Interviewer: The target is the outer membrane usher protein FimD, from Gammaproteobacteria.

Target sequence: MRAIITVKRGDRPVPFGSVVREVQSGVTSMAGDDGQIYLSGLPLKGNLLIQWGDGKGSQCRANYSLPEESLKQAVVMATATCS

Starting minibinder: NIFLRELAGIERLLAIPGADMWEVTQRMLRLYQAFLRSVAENGPGPDDGRIVERLKALFKYVIREMRRRKQ

Predicted starting complex, target first:
């Protein structure tokens, strides 16, 4: 499954260049401007670990869950909150 | 500058019809991680701003292209 997931920390997008990892699949990507992340090979439901530094305060986690209809789409658009 | 050379390589991939946006994204990830490591080890360089601005533009392009493919 291919998706563009927009991820925010409260009202702020995750920083440009943040490393994004889906924990279950191991898929890794990167955040662009405005917190937009292109991911391929995702499960319908998962957890994103998002890191933009080496310190403990430079990471957050976001859960996502997409309906099964998403499997029929070429690219799924979604949002998630990172905390 | 090796990062400018790698950026040019990525930009050439995008010029190919039917370019794989996932492969482009993976190359950008590896490049940016290597770039950050170099800045940490060697300090900032004169081309850093240009490298970051080109990466941002490439990411915007990838996102726009994948949105265009949405039904």
């Amino acid at each position: 499954m291919r998706a563009i997931i927009t991820v925010k920390r409260g009202d702020r997008p995750v920083p440009f260049g943040s490393v994004v990892r889906e924990v279950q699949s191991g898929v890794t990507s990167m955040a662009g401007d405005d917190g937009q992340i292109y991911l391929s090979g995702l499960p319908l439901k998962g957890n994103l670990l998002i890191q933009w530094g080496d310190g403990k305060g430079s990471q957050c986690r976001a859960n996502y869950s997409l309906p099964e209809e998403s499997l029929k789409q070429a690219v799924v658009m979604a949002t998630a909150t990172c905390s | 500058n090796i990062f400018l050379r790698e950026l040019a390589g990525i930009e050439r991939l995008l010029a190919i019809p039917g370019a794989d946006m996932w492969e482009v994204t993976q190359r950008m990830l590896r490049l940016y991680q290597a770039f950050l490591r170099s800045v940490a080890e060697n300090g900032p360089g004169p081309d850093d701003g240009r490298i970051v601005e080109r990466l941002k533009a490439l990411f915007k392009y990838v996102i726009r292209e994948m949105r265009r493919r949405k039904q």

Designer: All structures and binding effects here are computed predictions, not experimental measurements.

Interviewer: Would swapping the binder's methionine 66 to valine, in helix 3, be preferred over the start?

Designer: The start has no reliable docked pose, so Met66's contacts are unknown. But yes, predicted binding is far better, and this becomes the running best. Val66 rests against the target's Ile4, Tyr38 and Val75, a hydrophobic patch that probably suits a compact, branched side chain.

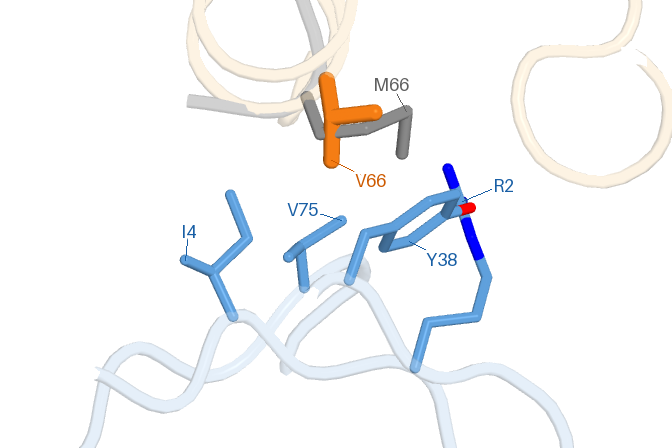
Methionine 66 to valine, with the old side chain gray, the new one orange, and target Arg2, Ile4, Tyr38 and Val75 blue. Only one of the repeated predictions is pictured each time, with dashes for its possible hydrogen bonds; the text goes by what most predictions agree on, which may be fewer bonds.

Interviewer: Can I swap tyrosine 32 to alanine without losing binding?

Designer: This helix 2 tyrosine covers target Phe16, Gly17 and Met30. No, predicted binding drops sharply, and no dependable pose remains. A methyl group presumably cannot fill the space the ring leaves.

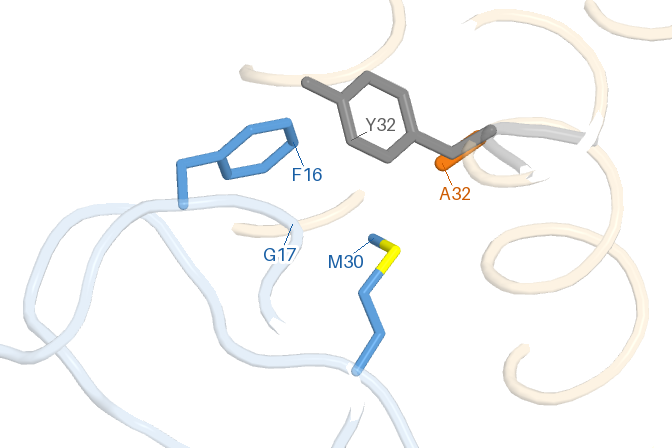
Tyrosine 32 to alanine, overlaid on the earlier pose beside target Phe16, Gly17 and Met30.

Interviewer: Does phenylalanine 59 to histidine tend to improve or spoil binding?

Designer: The phenylalanine, in helix 3, lies against target Met30, Ala31 and Gly32. The swap improves predicted binding and is carried forward. His59 still meets Met30 and Gly32 and adds a hydrogen bond to Met30's backbone. A polar ring seems to suit this exposed stretch of strand.

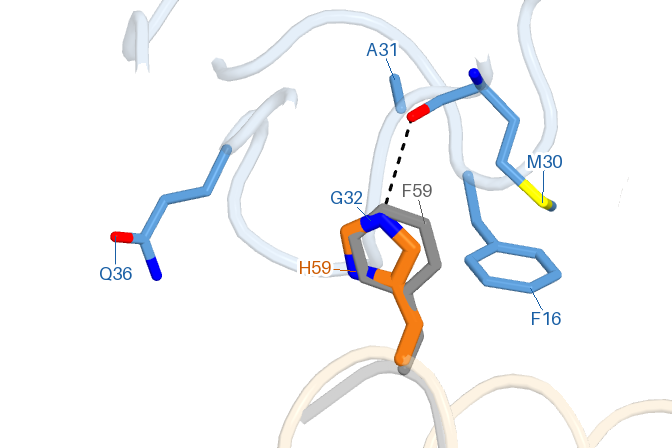
Phenylalanine 59 to histidine, with target Met30, Ala31 and Gly32.

Interviewer: Would a design combining glutamine 26 to serine, tyrosine 32 to valine and lysine 56 to valine beat the running best?

Designer: In helix 2, Gln26 hydrogen-bonds to the backbone of target Thr28, and Tyr32 covers target Phe16, Gly17 and Met30. In helix 3, Lys56 touches target Phe16 and forms a salt bridge with Asp33. No, the running best is predicted to bind far better, and the variant has no convincing placement. Losing a hydrogen bond, a ring or a charge could each hurt, and their shares cannot be separated.

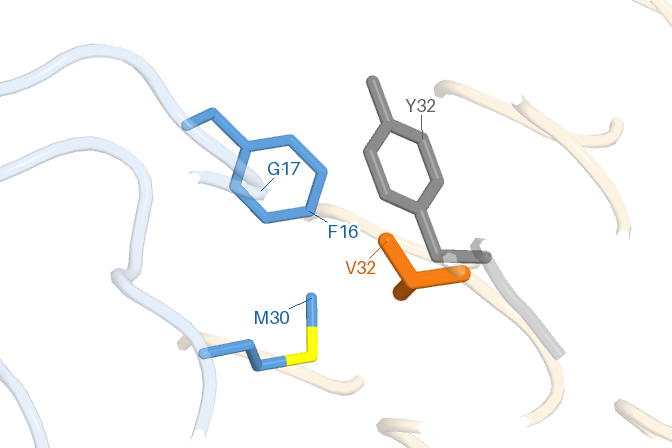
Tyrosine 32 to valine, overlaid on the earlier pose beside target Phe16, Gly17 and Met30.

Interviewer: Can I change tryptophan 22 to isoleucine without worrying about binding?

Designer: From helix 2, the tryptophan spans target Val27, Ser29, Tyr38, Leu39 and Ser40. No, binding is expected to fall steeply. Ile22 reaches only the last three. The binder's Met21 picks up target Tyr38, but its Leu29 loses target Thr28 and Ser29. The broad indole probably bridges these strands in a way a smaller group cannot.

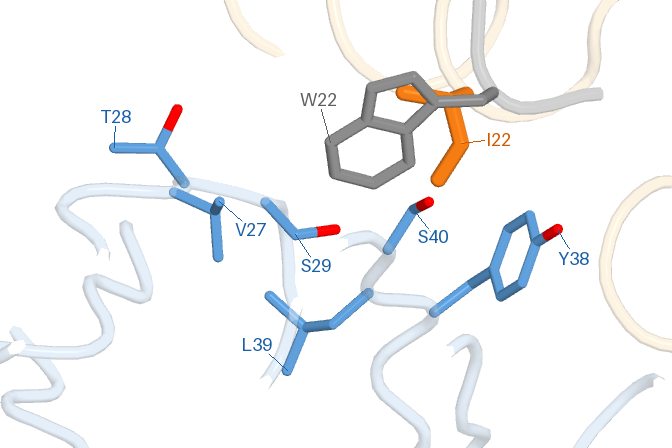
Tryptophan 22 to isoleucine, with target Val27, Ser29, Tyr38, Leu39 and Ser40.

Interviewer: Do leucine 55 to tryptophan, valine 62 to phenylalanine and isoleucine 63 to histidine together help or harm?

Designer: All lie in helix 3. Leu55 meets target Phe16, Val62 grazes target Tyr38, and Ile63 sits against target Ile4, Gln36 and Tyr38. The swaps badly spoil predicted binding, leaving no trustworthy pose. Crowding by larger rings or added polarity may be responsible, but no single swap can be blamed.

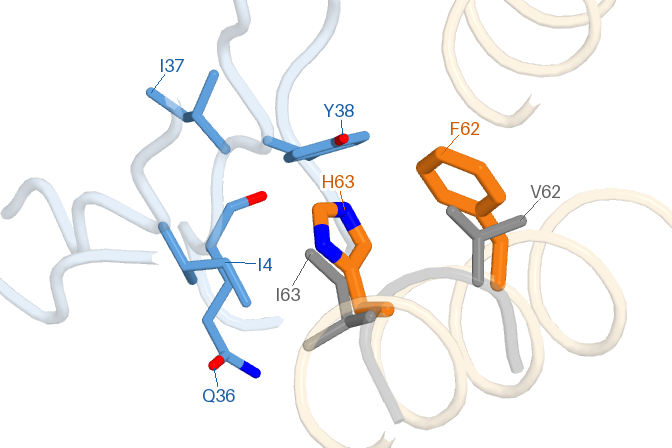
Isoleucine 63 to histidine and valine 62 to phenylalanine, overlaid on the earlier pose near target Ile4, Gln36 and Tyr38.

Interviewer: Would arginine 67 to leucine be preferred over the running best?

Designer: This helix 3 arginine leans on target Ile4 and Met77 and hydrogen-bonds to Gln36. No, neither is predicted to bind better, so arginine stays. Leucine keeps the nonpolar contacts without the hydrogen bond, and the binder's Met28 gains contact with target Met30. The arginine's hydrocarbon stem may be what counts.

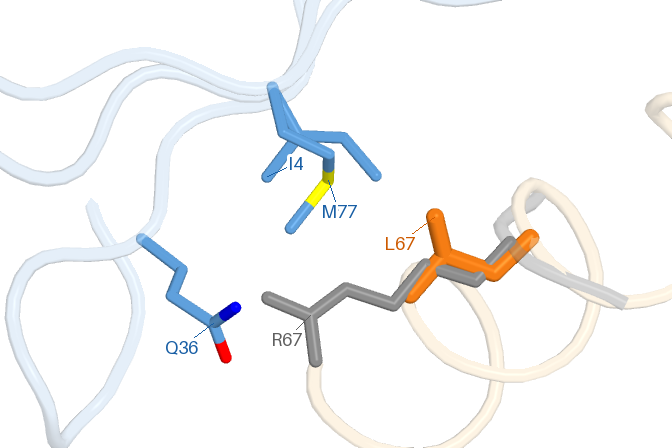
Arginine 67 to leucine, with target Ile4, Gln36 and Met77.

Interviewer: Can I swap leucine 55 to methionine without a loss?

Designer: The leucine's partner is target Phe16. Yes, predicted binding holds steady, though the swap is not kept. Methionine meets the same ring, and the binder's Lys60 gains contact with target Asp33. Either hydrophobic chain appears adequate.

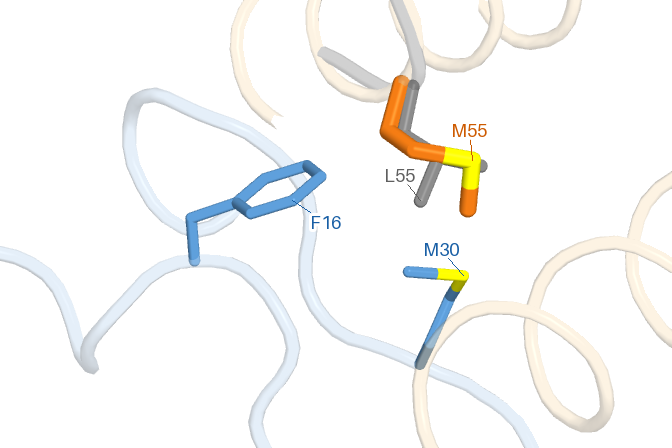
Leucine 55 to methionine, with target Phe16 and Met30.

Interviewer: Does tryptophan 22 to glutamine improve binding or spoil it?

Designer: That is the ring reaching from target Val27 and Ser29 across to Tyr38, Leu39 and Ser40. Predicted binding worsens. Gln22 holds only Ser40, with a hydrogen bond. Elsewhere, binder Thr25 and His59 gain contacts with target Ser29 and Ala31 respectively, while target Thr28 gains a hydrogen bond from binder Gln26 and loses binder Leu29. These gains apparently cannot replace the ring's coverage.

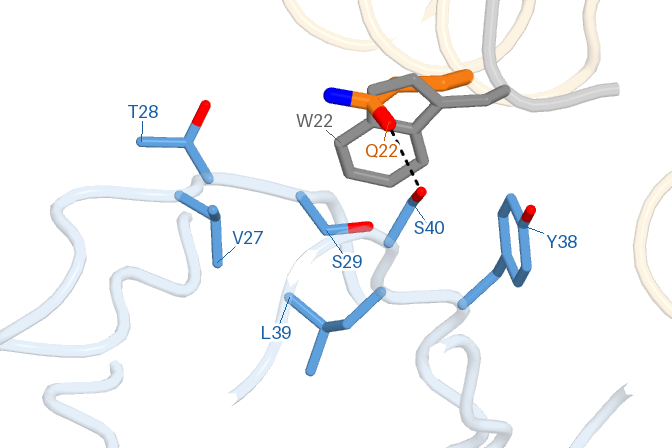
Tryptophan 22 to glutamine, with target Val27, Ser29, Tyr38, Leu39 and Ser40.

Interviewer: Would arginine 67 to lysine engage the target better?

Designer: Arginine, again, touches target Ile4 and Met77 and bonds to Gln36. No, the two are predicted to bind about equally, and the running best stands. Lysine reproduces those interactions, as seems reasonable for another long, positive side chain.

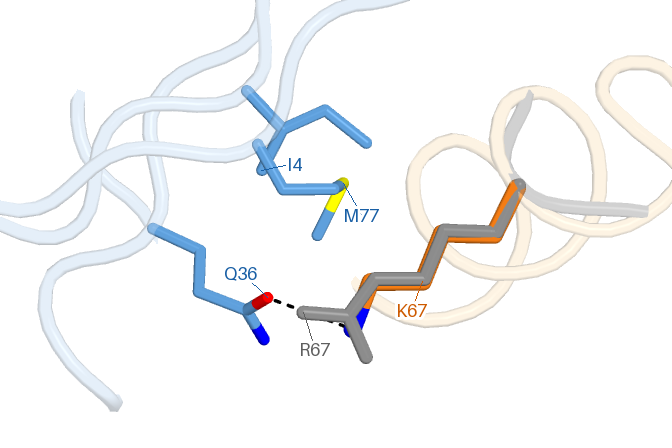
Arginine 67 to lysine, with target Ile4, Gln36 and Met77.

Interviewer: Is threonine 25 to isoleucine a safe swap?

Designer: This helix 2 threonine only brushes target Ser29, Met30 and Tyr38. No, computed binding is far worse, and the pose becomes uncertain. Such light contacts don't explain the loss, though threonine's small size or hydroxyl may matter.

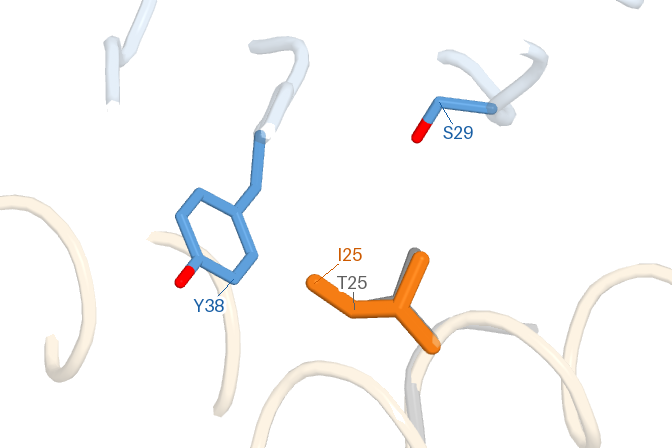
Threonine 25 to isoleucine, overlaid on the earlier pose beside target Ser29 and Tyr38.

Interviewer: Do threonine 25 to tryptophan, isoleucine 63 to threonine and lysine 70 to valine together improve or spoil binding?

Designer: Thr25 has those same light contacts, Ile63 meets target Ile4, Gln36 and Tyr38, and Lys70, late in helix 3, touches target Val75. Predicted binding suffers greatly, with no clear docking arrangement. Added bulk at 25 and lost hydrophobic surface at 63 are plausible causes, but none of the swaps is isolated.

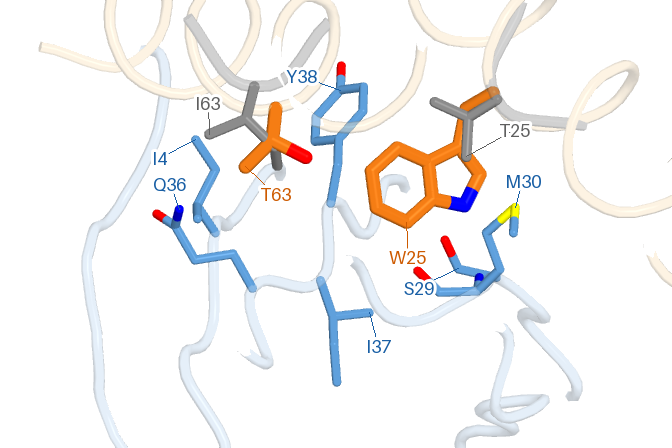
Isoleucine 63 to threonine and threonine 25 to tryptophan, overlaid on the earlier pose near target Ile4, Ser29, Met30, Gln36 and Tyr38.

Interviewer: Would leucine 29 to phenylalanine be favored over the running best?

Designer: The leucine, in helix 2, lies along target Thr28, Ser29 and Met30. No, the running best is modelled to bind far better. Phe29 keeps those partners and adds target Val19, while binder Lys70 loses target Val75. The larger ring may shift how the binder sits, so an added local contact need not be a gain.

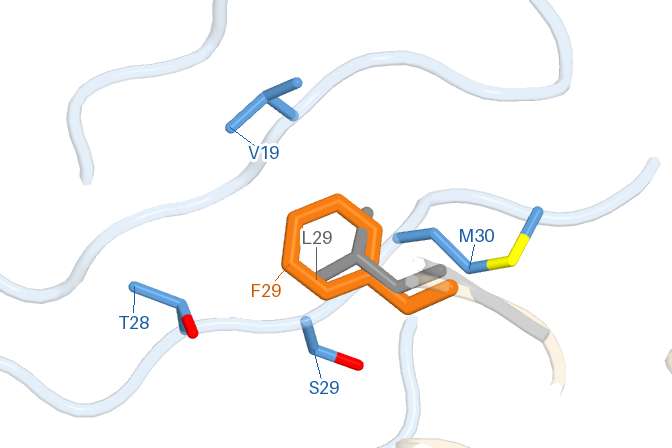
Leucine 29 to phenylalanine, with target Val19, Thr28, Ser29 and Met30.

Interviewer: Can I combine leucine 14 to alanine, arginine 67 to leucine and lysine 70 to alanine without losing binding?

Designer: Leu14, in helix 1, has no consistent target contact. Arg67 meets target Ile4, Gln36 and Met77, and Lys70 meets target Val75. Yes, binding is expected to improve, and this design becomes the running best.

Ala14 still has no steady partner, Leu67 keeps target Ile4 and Met77 without the hydrogen bond, and Ala70 keeps target Val75. Binder Met28 gains target Met30, while His59 shifts its packing from target Met30 to Ala31. Shorter, uncharged side chains may suit this hydrophobic patch. Since Leu67 alone was neutral, the gain seems to need at least one of the other swaps.

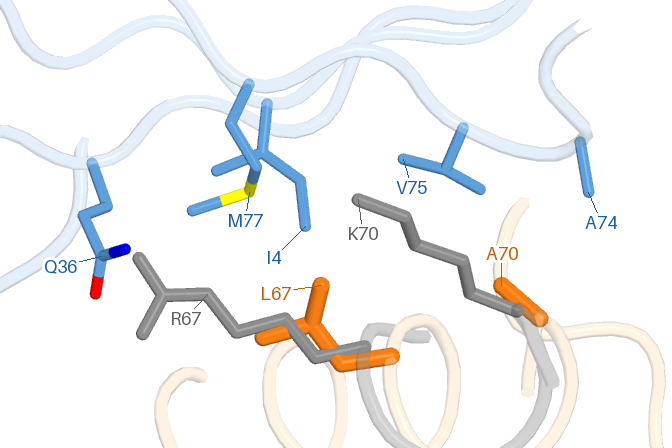
Arginine 67 to leucine and lysine 70 to alanine, with target Ile4, Gln36, Val75 and Met77.

Interviewer: Does methionine 21 to glutamine tend to help or hurt?

Designer: This helix 2 methionine skims target Tyr38. The swap is predicted to do neither and is not kept. Glutamine touches the ring just as lightly, probably too little for polarity to matter.

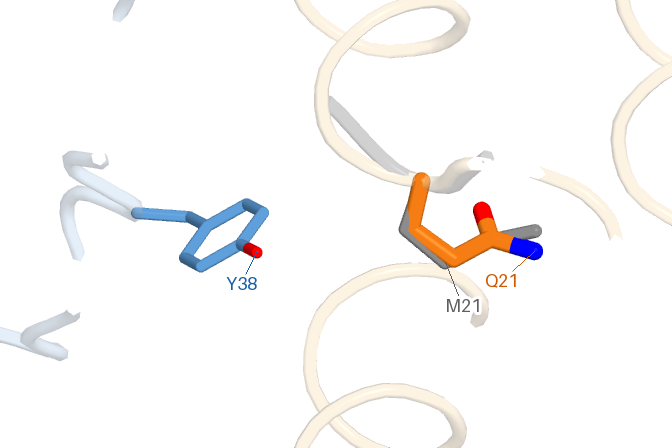
Methionine 21 to glutamine, with target Tyr38.

Interviewer: Would leucine 36 to arginine be preferred?

Designer: The leucine sits in helix 2 with no lasting target contact. No, predicted binding is about level, so leucine stays. Arginine just reaches target Trp52, and binder His59 loses target Ala31. The position appears peripheral.

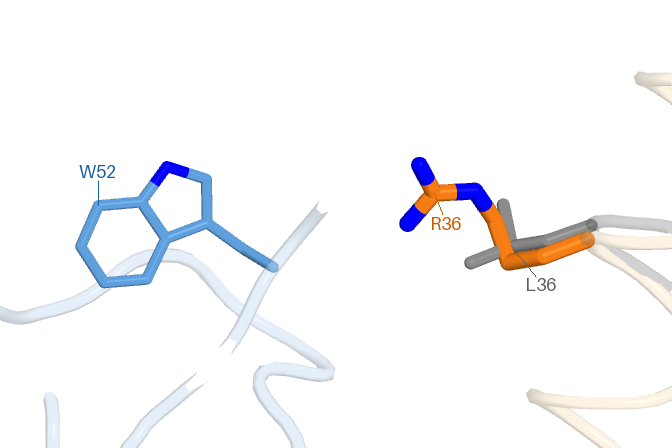
Leucine 36 to arginine, with target Trp52.

Interviewer: Can I swap lysine 56 to arginine and keep binding?

Designer: The lysine lies against target Phe16 and pairs with the charge of Asp33. Yes, binding is expected to hold steady, leaving the running best unchanged. Arginine preserves both interactions, binder His59 adds a hydrogen bond to target Gly32's backbone, and binder Lys60 settles against target Asp33. Either long, positive side chain seems sufficient.

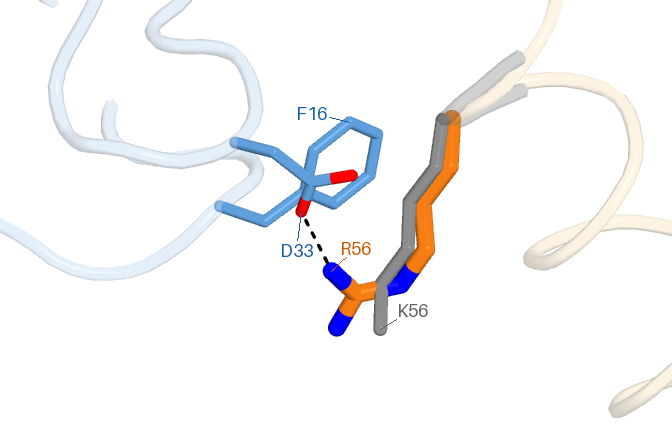
Lysine 56 to arginine, with target Phe16 and Asp33.

Interviewer: Does leucine 55 to valine improve or spoil binding?

Designer: The leucine still rests on target Phe16. The prediction shows no real change, so it stays. Valine also reaches Phe16, although binder Val52 loses contact with that ring. As with methionine, a moderate hydrophobic group seems enough.

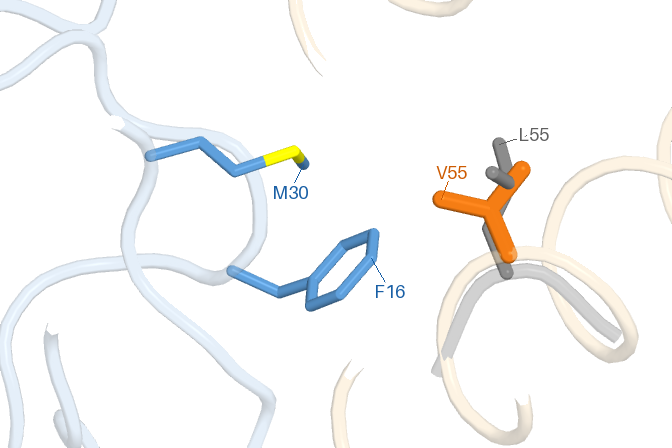
Leucine 55 to valine, with target Phe16 and Met30.

Interviewer: Would threonine 25 to tyrosine be preferred over the running best?

Designer: The threonine makes glancing contact with target Ser29, Met30 and Tyr38. No, the running best is predicted to bind better. Tyr25 presses on target Met30 and Tyr38 and hydrogen-bonds to Met30's backbone. Binder His59 loses its own bond there and its contact with target Ala31, instead touching target Asp33 and bonding to its backbone. Binder Val52 also loses target Phe16. The tyrosine seems to displace a useful neighbor.

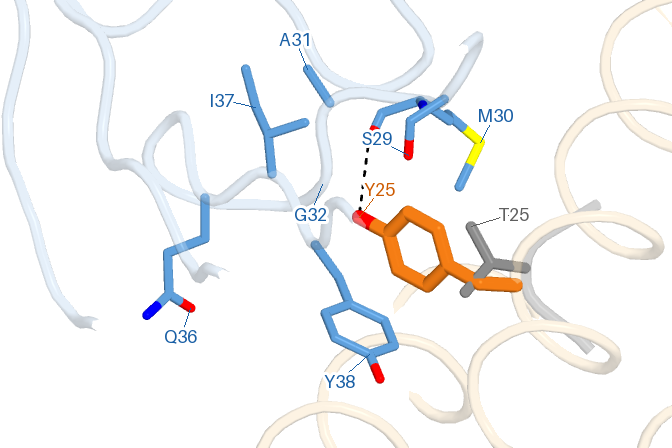
Threonine 25 to tyrosine, with target Ser29, Met30, Ala31, Gly32 and Tyr38.

Interviewer: Which design is best overall?

Designer: The one carrying leucine 14 to alanine, phenylalanine 59 to histidine, methionine 66 to valine, arginine 67 to leucine and lysine 70 to alanine. It has a confidently modelled interface and is predicted to bind far better than the start.

Its sequence: NIFLRELAGIERLAAIPGADMWEVTQRMLRLYQAFLRSVAENGPGPDDGRIVERLKALHKYVIREVLRRAQ

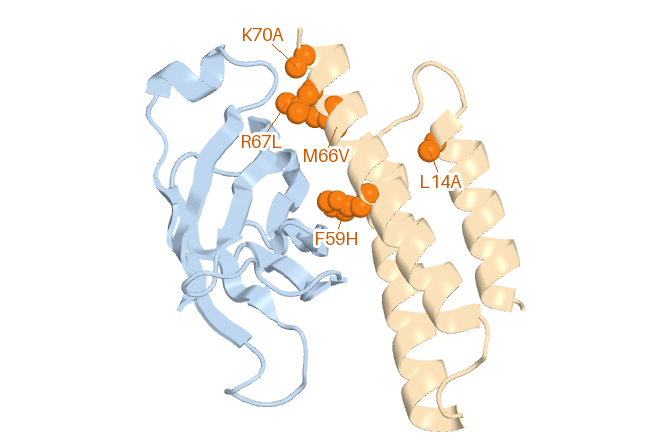
The final complex, with the target pale blue, the binder pale orange, and side chains that differ from the start as orange spheres.

Interviewer: What does this target want from a binder?

Designer: The predictions favor an interface carried by helices 2 and 3. On helix 2, they favor broad aromatics: Trp22 across the target's strands and Tyr32 over target Phe16, Gly17 and Met30. Between them, Leu29 lies along target Thr28 to Met30, and Gln26 bonds to target Thr28's backbone.

On helix 3, they favor a moderate hydrophobic group at 55 against target Phe16, a positive charge at 56 for target Asp33, and His59 bonding to target Met30's backbone. Nonpolar Ile63, Val66, Leu67 and Ala70 cover the target's Ile4, Tyr38, Val75 and Met77, with the clearest evidence for valine at 66.

Binder positions 21 and 36 tolerate the polar swaps tried. The predictions argue against shrinking the aromatics at 22 or 32, enlarging Leu29 to phenylalanine, or replacing Thr25 with something bulkier, even when the swap adds a contact.